Fitting a nanobody to a GntR family transcriptional regulator

This site on a GntR family transcriptional regulator from Paratractidigestivibacter faecalis posed a mixed chemical problem. Its strands displayed tyrosines and other nonpolar side chains alongside glutamates and arginines, so a binder had to cover greasy surface while accommodating charges of both signs.

The target sequence was: MLILLLSFAPAPLRGRWNRPKSGPFAVEYVYIPIDLAAGFKYEDATGSIIKFASDKLGLKVSSIHKSVRAAMPTTEERARLQISFGQPLLEMERVAFLADGRPYEYALTRYRGDKFEYRAIDNL

The starting nanobody was: QVQLQESGGGLVQPGGSLRLSCAASGSISDLLFVGWYRQPPGKQREWVATIFRGGWISYADSVKGRFAISRDNAKNTVYLQMNDLKPEDTAVYYCNAPRIPRDSWGQGTQVTVSS

Here is the predicted structure of the unmutated complex.
Amino acid sequence: MLILLLSFAPAPLRGRWNRPKSGPFAVEYVYIPIDLAAGFKYEDATGSIIKFASDKLGLKVSSIHKSVRAAMPTTEERARLQISFGQPLLEMERVAFLADGRPYEYALTRYRGDKFEYRAIDNL
Amino acid sequence: QVQLQESGGGLVQPGGSLRLSCAASGSISDLLFVGWYRQPPGKQREWVATIFRGGWISYADSVKGRFAISRDNAKNTVYLQMNDLKPEDTAVYYCNAPRIPRDSWGQGTQVTVSS
């Protein structure tokens, strides 16, 4: 019934702490509708939230829209990512839509600009 | 904490138009997305439309083609233009957005479509 785009508590740094030799490289903020959050656990946020929709909710994500831009970190993001004020982020904003057009997942990922590269290949 | 205030509701005939406003107390450009929701009499609140900071827009099937969501960053306001209104569009309309530490619902604005 209610489609409420809620923040859980601020999404934790999606840690790459277990990646050898790279340290933290991104902060991610994820929002899903509250009525779809029943049974959603913290560990589900570390996996495929789109697969959670299909496997646990029986919902089909039909499209993902992405936008990439430069951004400057907040003070907290600088501390979490171990970067200085002048170091920029590469920000990826994503919305996953269900087949009926309803937004299922909104995600904002801010990557250290020195540790992440977005690449695309268009086949013609 | 950014506060949102709904306005622009009223009584309108079937086929008529209304524009709802969702005014923010702070910069609306800091909000990642703004959604419109409605609660028909005796029914549960339902999603209507969402506009995202990246410019993407989505509508519920029941309003697609009749309603248009937009935002004006200079006025710190999100609008819902409602055209070709039908009696089933009668509801209290709410806007909401993700805010830390928590989201909350405002009082809403009443839309009544009656002949």

Nothing here was measured; all structures and outcomes came from a predictive model. Numbering runs sequentially along each chain, without an antibody scheme.

Initially, the binder's L32 and F33 in CDR1 lay against target Y31 and Y106, while its CDR2 stretched from target E91 to F97 and the following loop. A script mutated the best design so far, the incumbent, to make each candidate.

Candidate 1 set P to L at position 98 against the starting design, and the predicted advantage went to the variant. This CDR3 proline had touched only target Y31, whereas leucine reached Y106 too, plausibly covering more aromatic surface. The pose shifted, with binder R53 gaining a salt bridge to target E93 and binder I100 meeting target Y29, although binder L32 and F33 left target Y31. The mutation was kept.

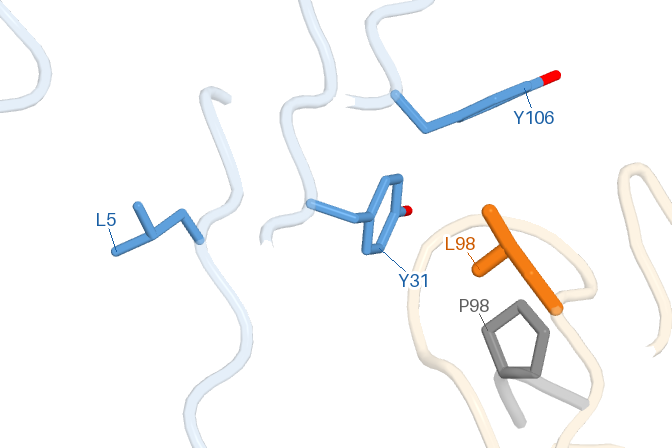
P to L at position 98, with the old side chain gray, the new one orange, and target L5, Y31 and Y106 blue. In every panel, a dashed line is a polar contact in that particular model; a bond that most other predictions lack is treated as absent in the text.

Candidate 2 changed L to I at position 98, R to Q at 99 and D to E at 103, all in CDR3. The modelled hold was looser. Isoleucine retained target Y31 but traded Y106 for I3, perhaps because its earlier branching fitted the tyrosines less well. Position 99 had no stable partner either way, and 103 only grazed the target. The incumbent stayed.

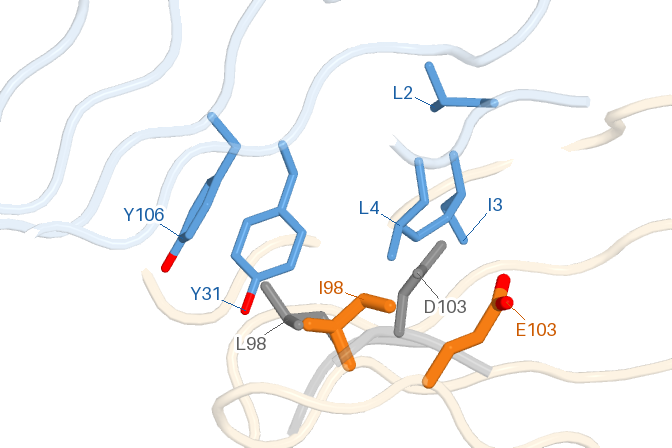
L to I at position 98 and D to E at 103, near target I3, Y31 and Y106.

In candidate 3, the predicted effect of P to F at position 101 and R to I at 102 on binding was negative. The CDR3 proline had touched target F8 and made a backbone hydrogen bond to Y31; in a shifted pose, phenylalanine met only target Y29. Isoleucine lost the arginine's contact with target L4. Either loss could have mattered, and neither mutation was kept.

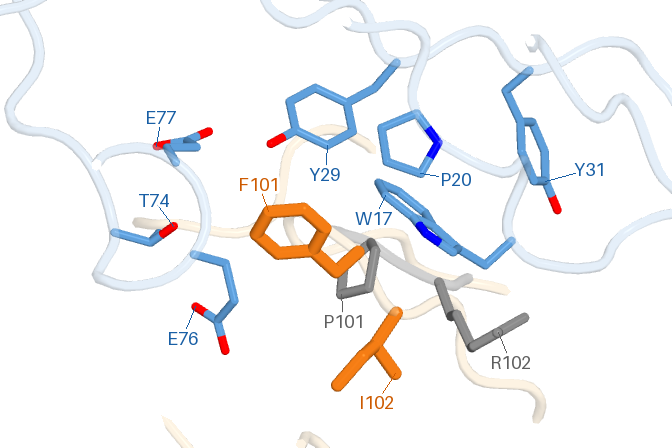
P to F at position 101 and R to I at 102, with target Y29 and Y31.

Candidate 4 carried L to Y at position 32, R to D at 53 and P to L at 101; computed binding was greatly diminished. It could not be placed reliably, leaving its contacts unknown. Binder R53 had formed salt bridges with target E91 and E93, so aspartate may have been repelled, though the other mutations also altered interface residues.

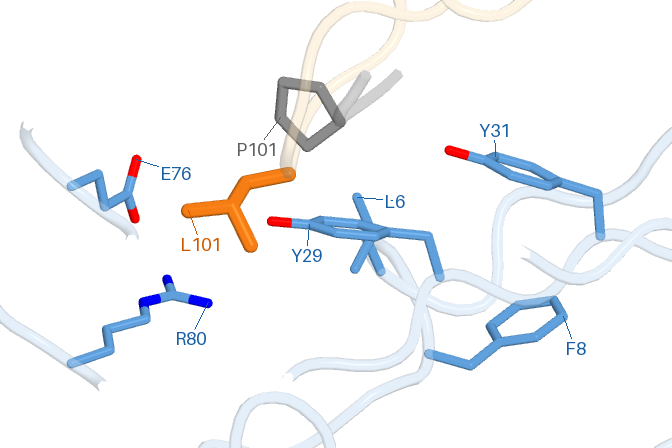
P to L at position 101, with target F8, Y29 and Y31.

Candidate 5 pitted S to T at position 58 and P to Q at 101 against the incumbent, which kept the predicted advantage. In CDR2, threonine preserved the hydrogen bond to the target G101 backbone and added contact with F97 and P103. Glutamine retained the backbone bond to target Y31, exchanged F8 for L5 and Y29, and hydrogen bonded to E76. These gains did not explain the result, but binder L98 lost target Y106 and binder R102 lost target L4.

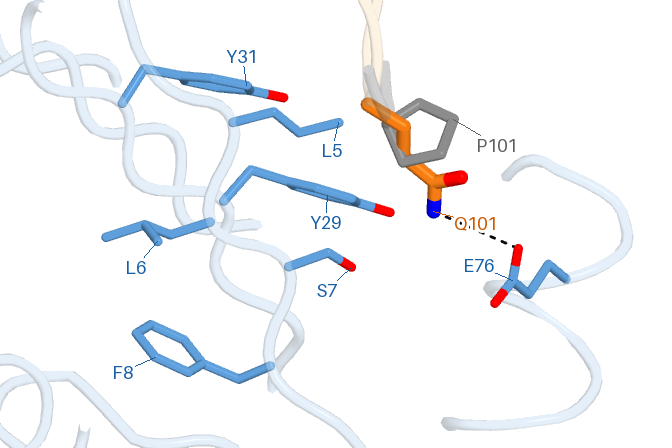
P to Q at position 101, with target L5, Y29, Y31 and E76.

Candidate 6 changed I to Y at position 100 and D to W at 103, and the expected hold loosened. Tyrosine met target Y29 as isoleucine had, while tryptophan reached target P10, A11 and P12. However, the pose moved, breaking binder P101's backbone bond to target Y31 and separating binder L98 from target Y106. The extra CDR3 bulk may have displaced more useful contacts.

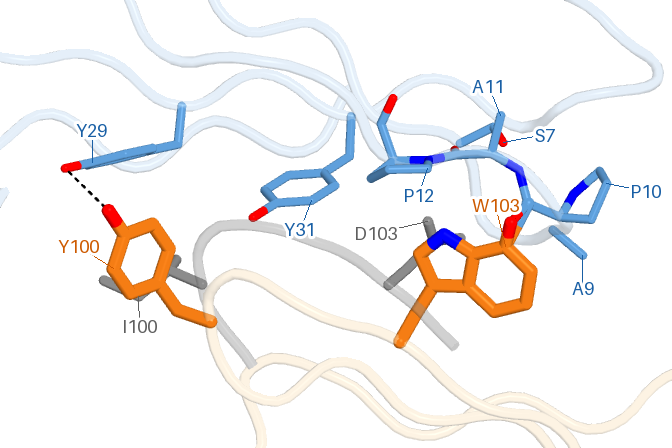
I to Y at position 100 and D to W at 103, with target P10, A11, P12 and Y29.

For candidate 7, the computed effect of F to W at position 33, R to K at 53 and P to L at 101 on binding was about neutral. In a shifted pose, tryptophan added target F8 and Y31 to Y106. Lysine kept the salt bridge to target E91 and met E93 through a backbone hydrogen bond. Leucine gave up target F8 and Y31 for Y29. Gains and losses may have cancelled, and the incumbent stood.

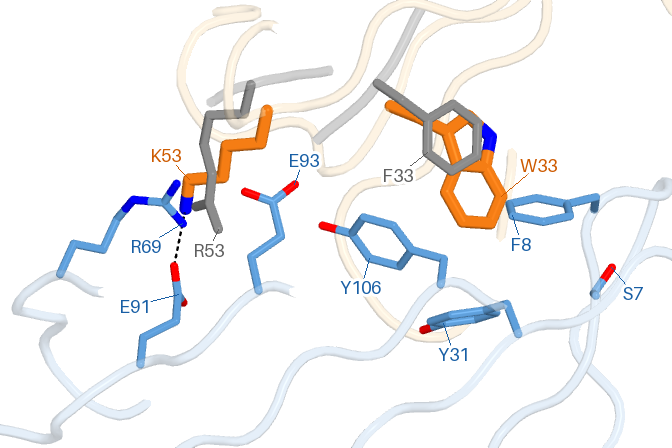
R to K at position 53 and F to W at 33, with target Y31, E91, E93 and Y106.

Candidate 8 carried only P to L at position 101; predicted binding was diminished. Leucine touched target L4 and Y29 but surrendered F8 and the backbone bond to Y31, while binder L98 lost target Y106. In this background, proline's rigidity probably helped position CDR3.

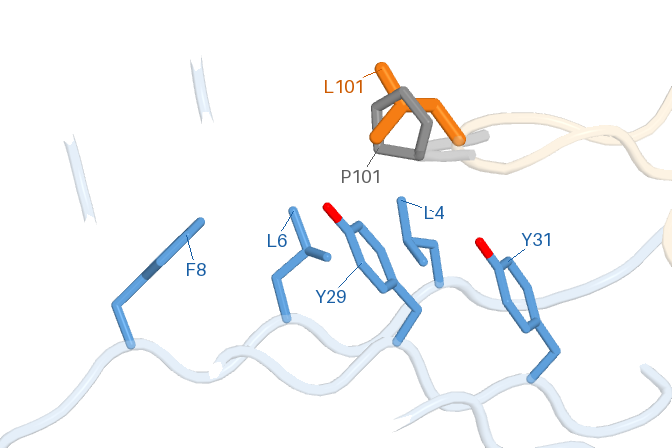
P to L at position 101, with target L4, F8, Y29 and Y31.

Candidate 9 matched L to W at position 32 and S to L at 58 against the incumbent, whose predicted advantage was large. No trustworthy complex emerged. Tryptophan may have crowded target Y106, where the leucine had rested, and the new leucine lacked serine's hydroxyl for bonding to target G101. The two effects could not be separated.

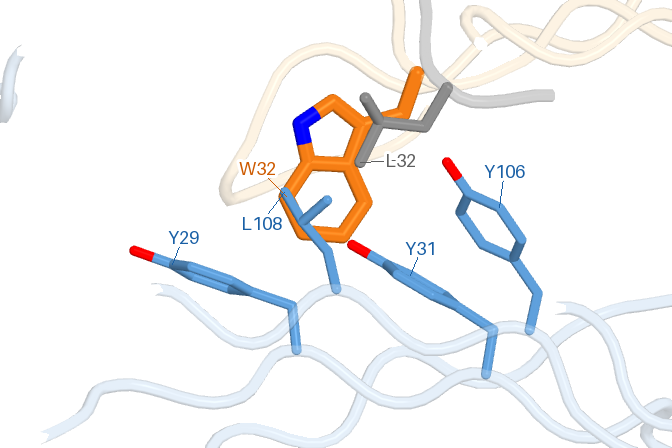
L to W at position 32, with target Y31, Y106 and L108.

Candidate 10 changed L to K at position 32 and I to Y at 100. Its modelled hold was far looser, and its placement uncertain. The original residues had covered target Y106 and Y29 respectively. Tyrosine at 100 had allowed a defined complex in candidate 6, so suspicion fell on putting lysine's charge against an aromatic patch.

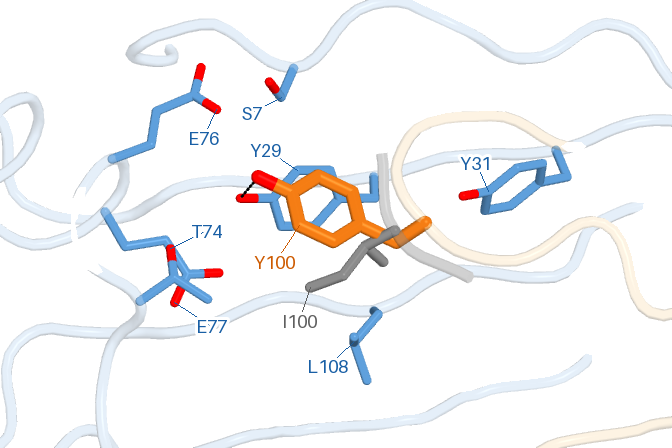
I to Y at position 100, with target Y29, Y31 and L108.

In candidate 11, the effect of F to L at position 33, F to L at 52 and R to K at 102 on predicted binding was roughly neutral. Binder L33 still met target Y106, but L52 kept only target V95, losing F97, P103 and Y106, and the lysine let go of target L4. Binder T50 and W56 picked up target P103 and F97 respectively, perhaps compensating for the missing ring. Nothing was carried forward.

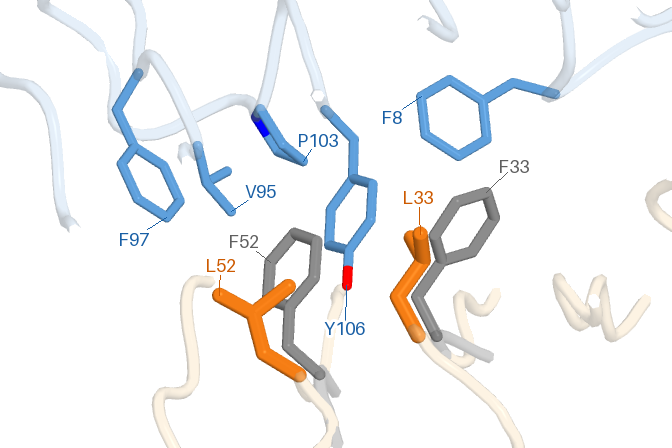
F to L at positions 52 and 33, with target V95, F97, P103 and Y106.

Candidate 12 carried F to W at position 33 alone; computed binding was essentially preserved. The larger CDR1 ring kept target Y106 and added M1 and Y31, but contacts vanished elsewhere, including binder L98's with target Y106. It looked like an even trade, and the incumbent remained.

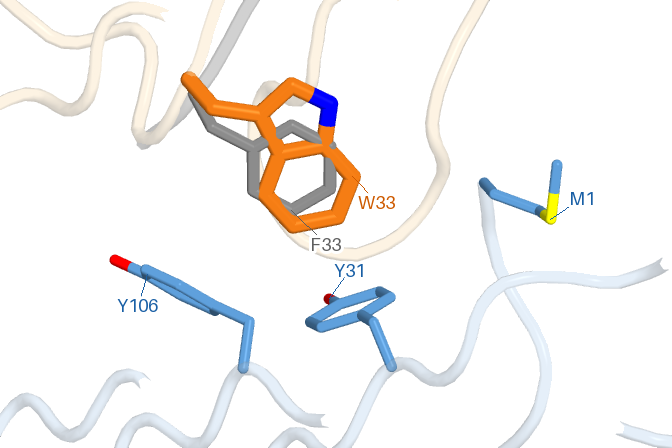
F to W at position 33, with target M1, Y31 and Y106.

Candidate 13 set F to R at position 52 and G to P at 54 against the incumbent, and the prediction heavily favored the incumbent. The variant had no dependable docking position. Arginine would have brought charge into the nonpolar patch around target V95 and F97, while proline might have distorted CDR2 where glycine had merely brushed target R69.

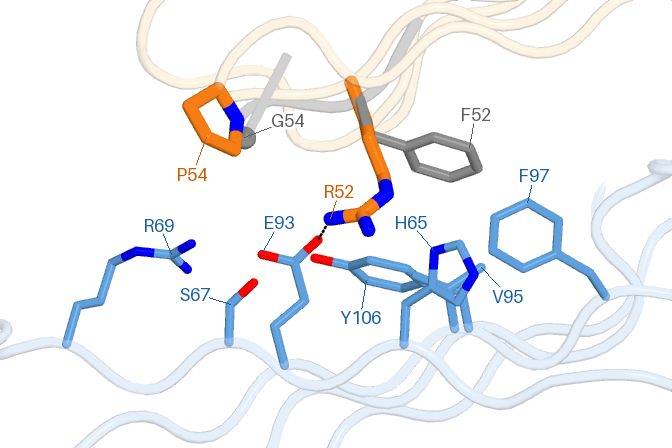
F to R at position 52 and G to P at 54, with target R69, V95, F97 and Y106.

Candidate 14 changed R to Y at position 53 and D to Y at 103, and the expected hold was much looser. Its arrangement on the target was unresolved. Binder D103 had only skimmed target L2 and L4, so losing the arginine's salt bridges to target E91 and E93 seemed the likelier cause.

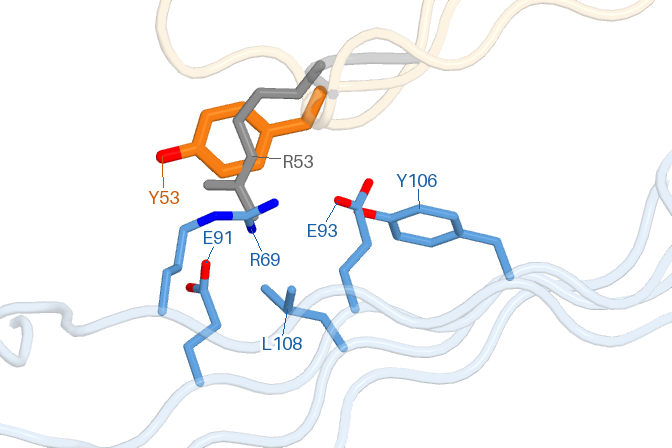
R to Y at position 53, with target R69, E91 and E93.

For candidate 15, the predicted effect of F to W at position 33, I to L at 100 and P to L at 101 on binding was positive. Tryptophan spanned target Y31 and Y106, both leucines lay against target Y29, and the backbone bond to Y31 passed from binder position 101 to 100. Binder K64 also gained a hydrogen bond to the target D100 backbone. Individually, the mutation at 33 had tied and that at 101 had lost, suggesting that L100, or the combination, let CDR3 settle differently. All three entered the new incumbent.

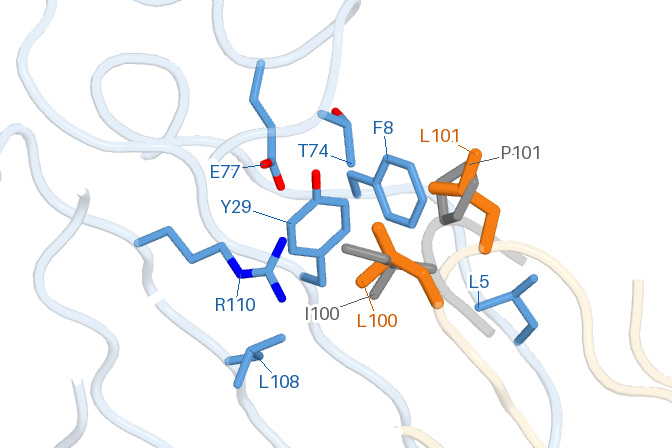
I to L at position 100 and P to L at 101, with target F8, Y29 and L108.

Candidate 16 carried L to M at position 32, R to D at 53 and L to V at 100; modelled binding was sharply diminished. With no credible placement, the cause remained conjecture. Aspartate would again have faced target E91 and E93, while the other mutations replaced leucines fitted against target Y106 and L108, and against Y29.

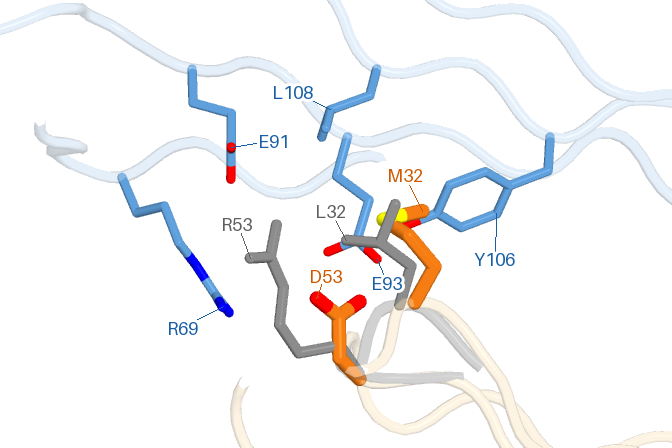
R to D at position 53 and L to M at 32, laid onto the earlier design's pose, with target E91, E93, Y106 and L108.

Candidate 17 put R to K at position 53 and G to A at 54 against the incumbent, with the predicted advantage to the variant. Lysine retained the salt bridge to target E91 and lost that to E93, but both new CDR2 residues made backbone hydrogen bonds to E93. These may have seated the loop better, even with the like charges of target R69 and R110 still nearby. Both mutations were kept.

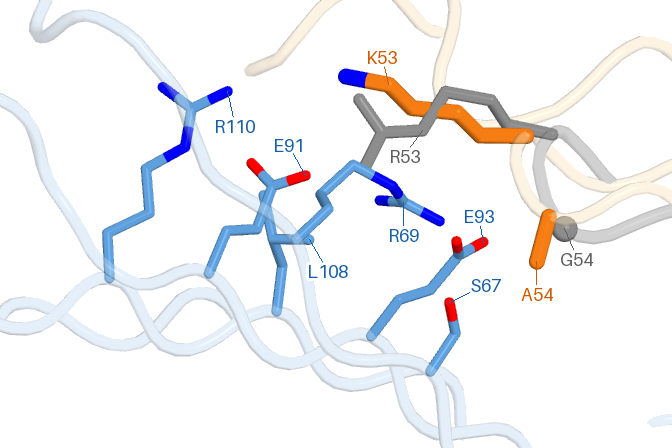
R to K at position 53 and G to A at 54, with target R69, E91, E93 and R110.

Candidate 18 changed S to D at position 58 and L to I at 100, and the computed hold became far looser. Aspartate lost the bond to the target G101 backbone, plausibly because it could not donate a hydrogen bond as serine did. Isoleucine touched target Y29 and L108 but lost the backbone bond to Y31. The pose shifted, and binder K64 released target D100.

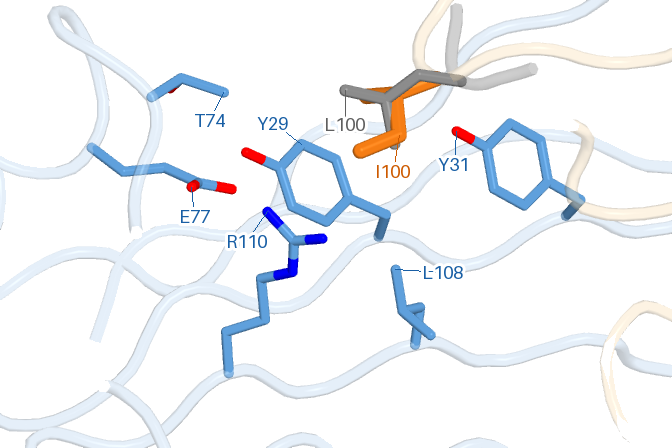
L to I at position 100, with target Y29, Y31 and L108.

The best design overall was candidate 17, predicted to bind far better than the start, with a confidently modelled interface. It had acquired W33, K53, A54, L98, L100 and L101.

Its sequence was: QVQLQESGGGLVQPGGSLRLSCAASGSISDLLWVGWYRQPPGKQREWVATIFKAGWISYADSVKGRFAISRDNAKNTVYLQMNDLKPEDTAVYYCNALRLLRDSWGQGTQVTVSS

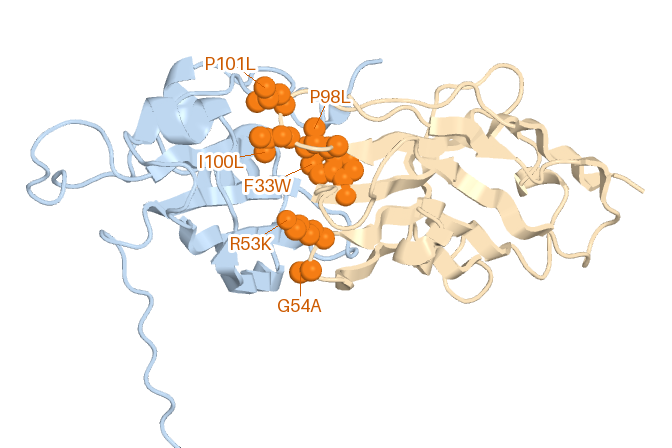
The whole final complex, with the target pale blue, the binder pale orange and side chains differing from the start as orange spheres.

Taken together, the predictions favored nonpolar cover for target Y29, Y31 and Y106, supplied by binder leucines at 32, 98, 100 and 101 and a hydrophobic residue at 33. Only L98 helped as a lone mutation, and L101 was favored only alongside W33 and L100, with a backbone bond to target Y31 intact. In CDR2, they favored a hydrophobic residue at 52 beside target V95, a positive charge at 53 facing target E91, a small residue at 54 near target E93, and serine at 58 bonding to target G101. Binder W47 and W56 added aromatic contacts but were never varied.

The predictions were least favorable for designs that replaced binder L32, removed the positive charge at 53, put leucine or aspartate at 58, or paired arginine at 52 with proline at 54. Each of those came with other mutations, so they are risks to avoid whose individual costs remained uncertain.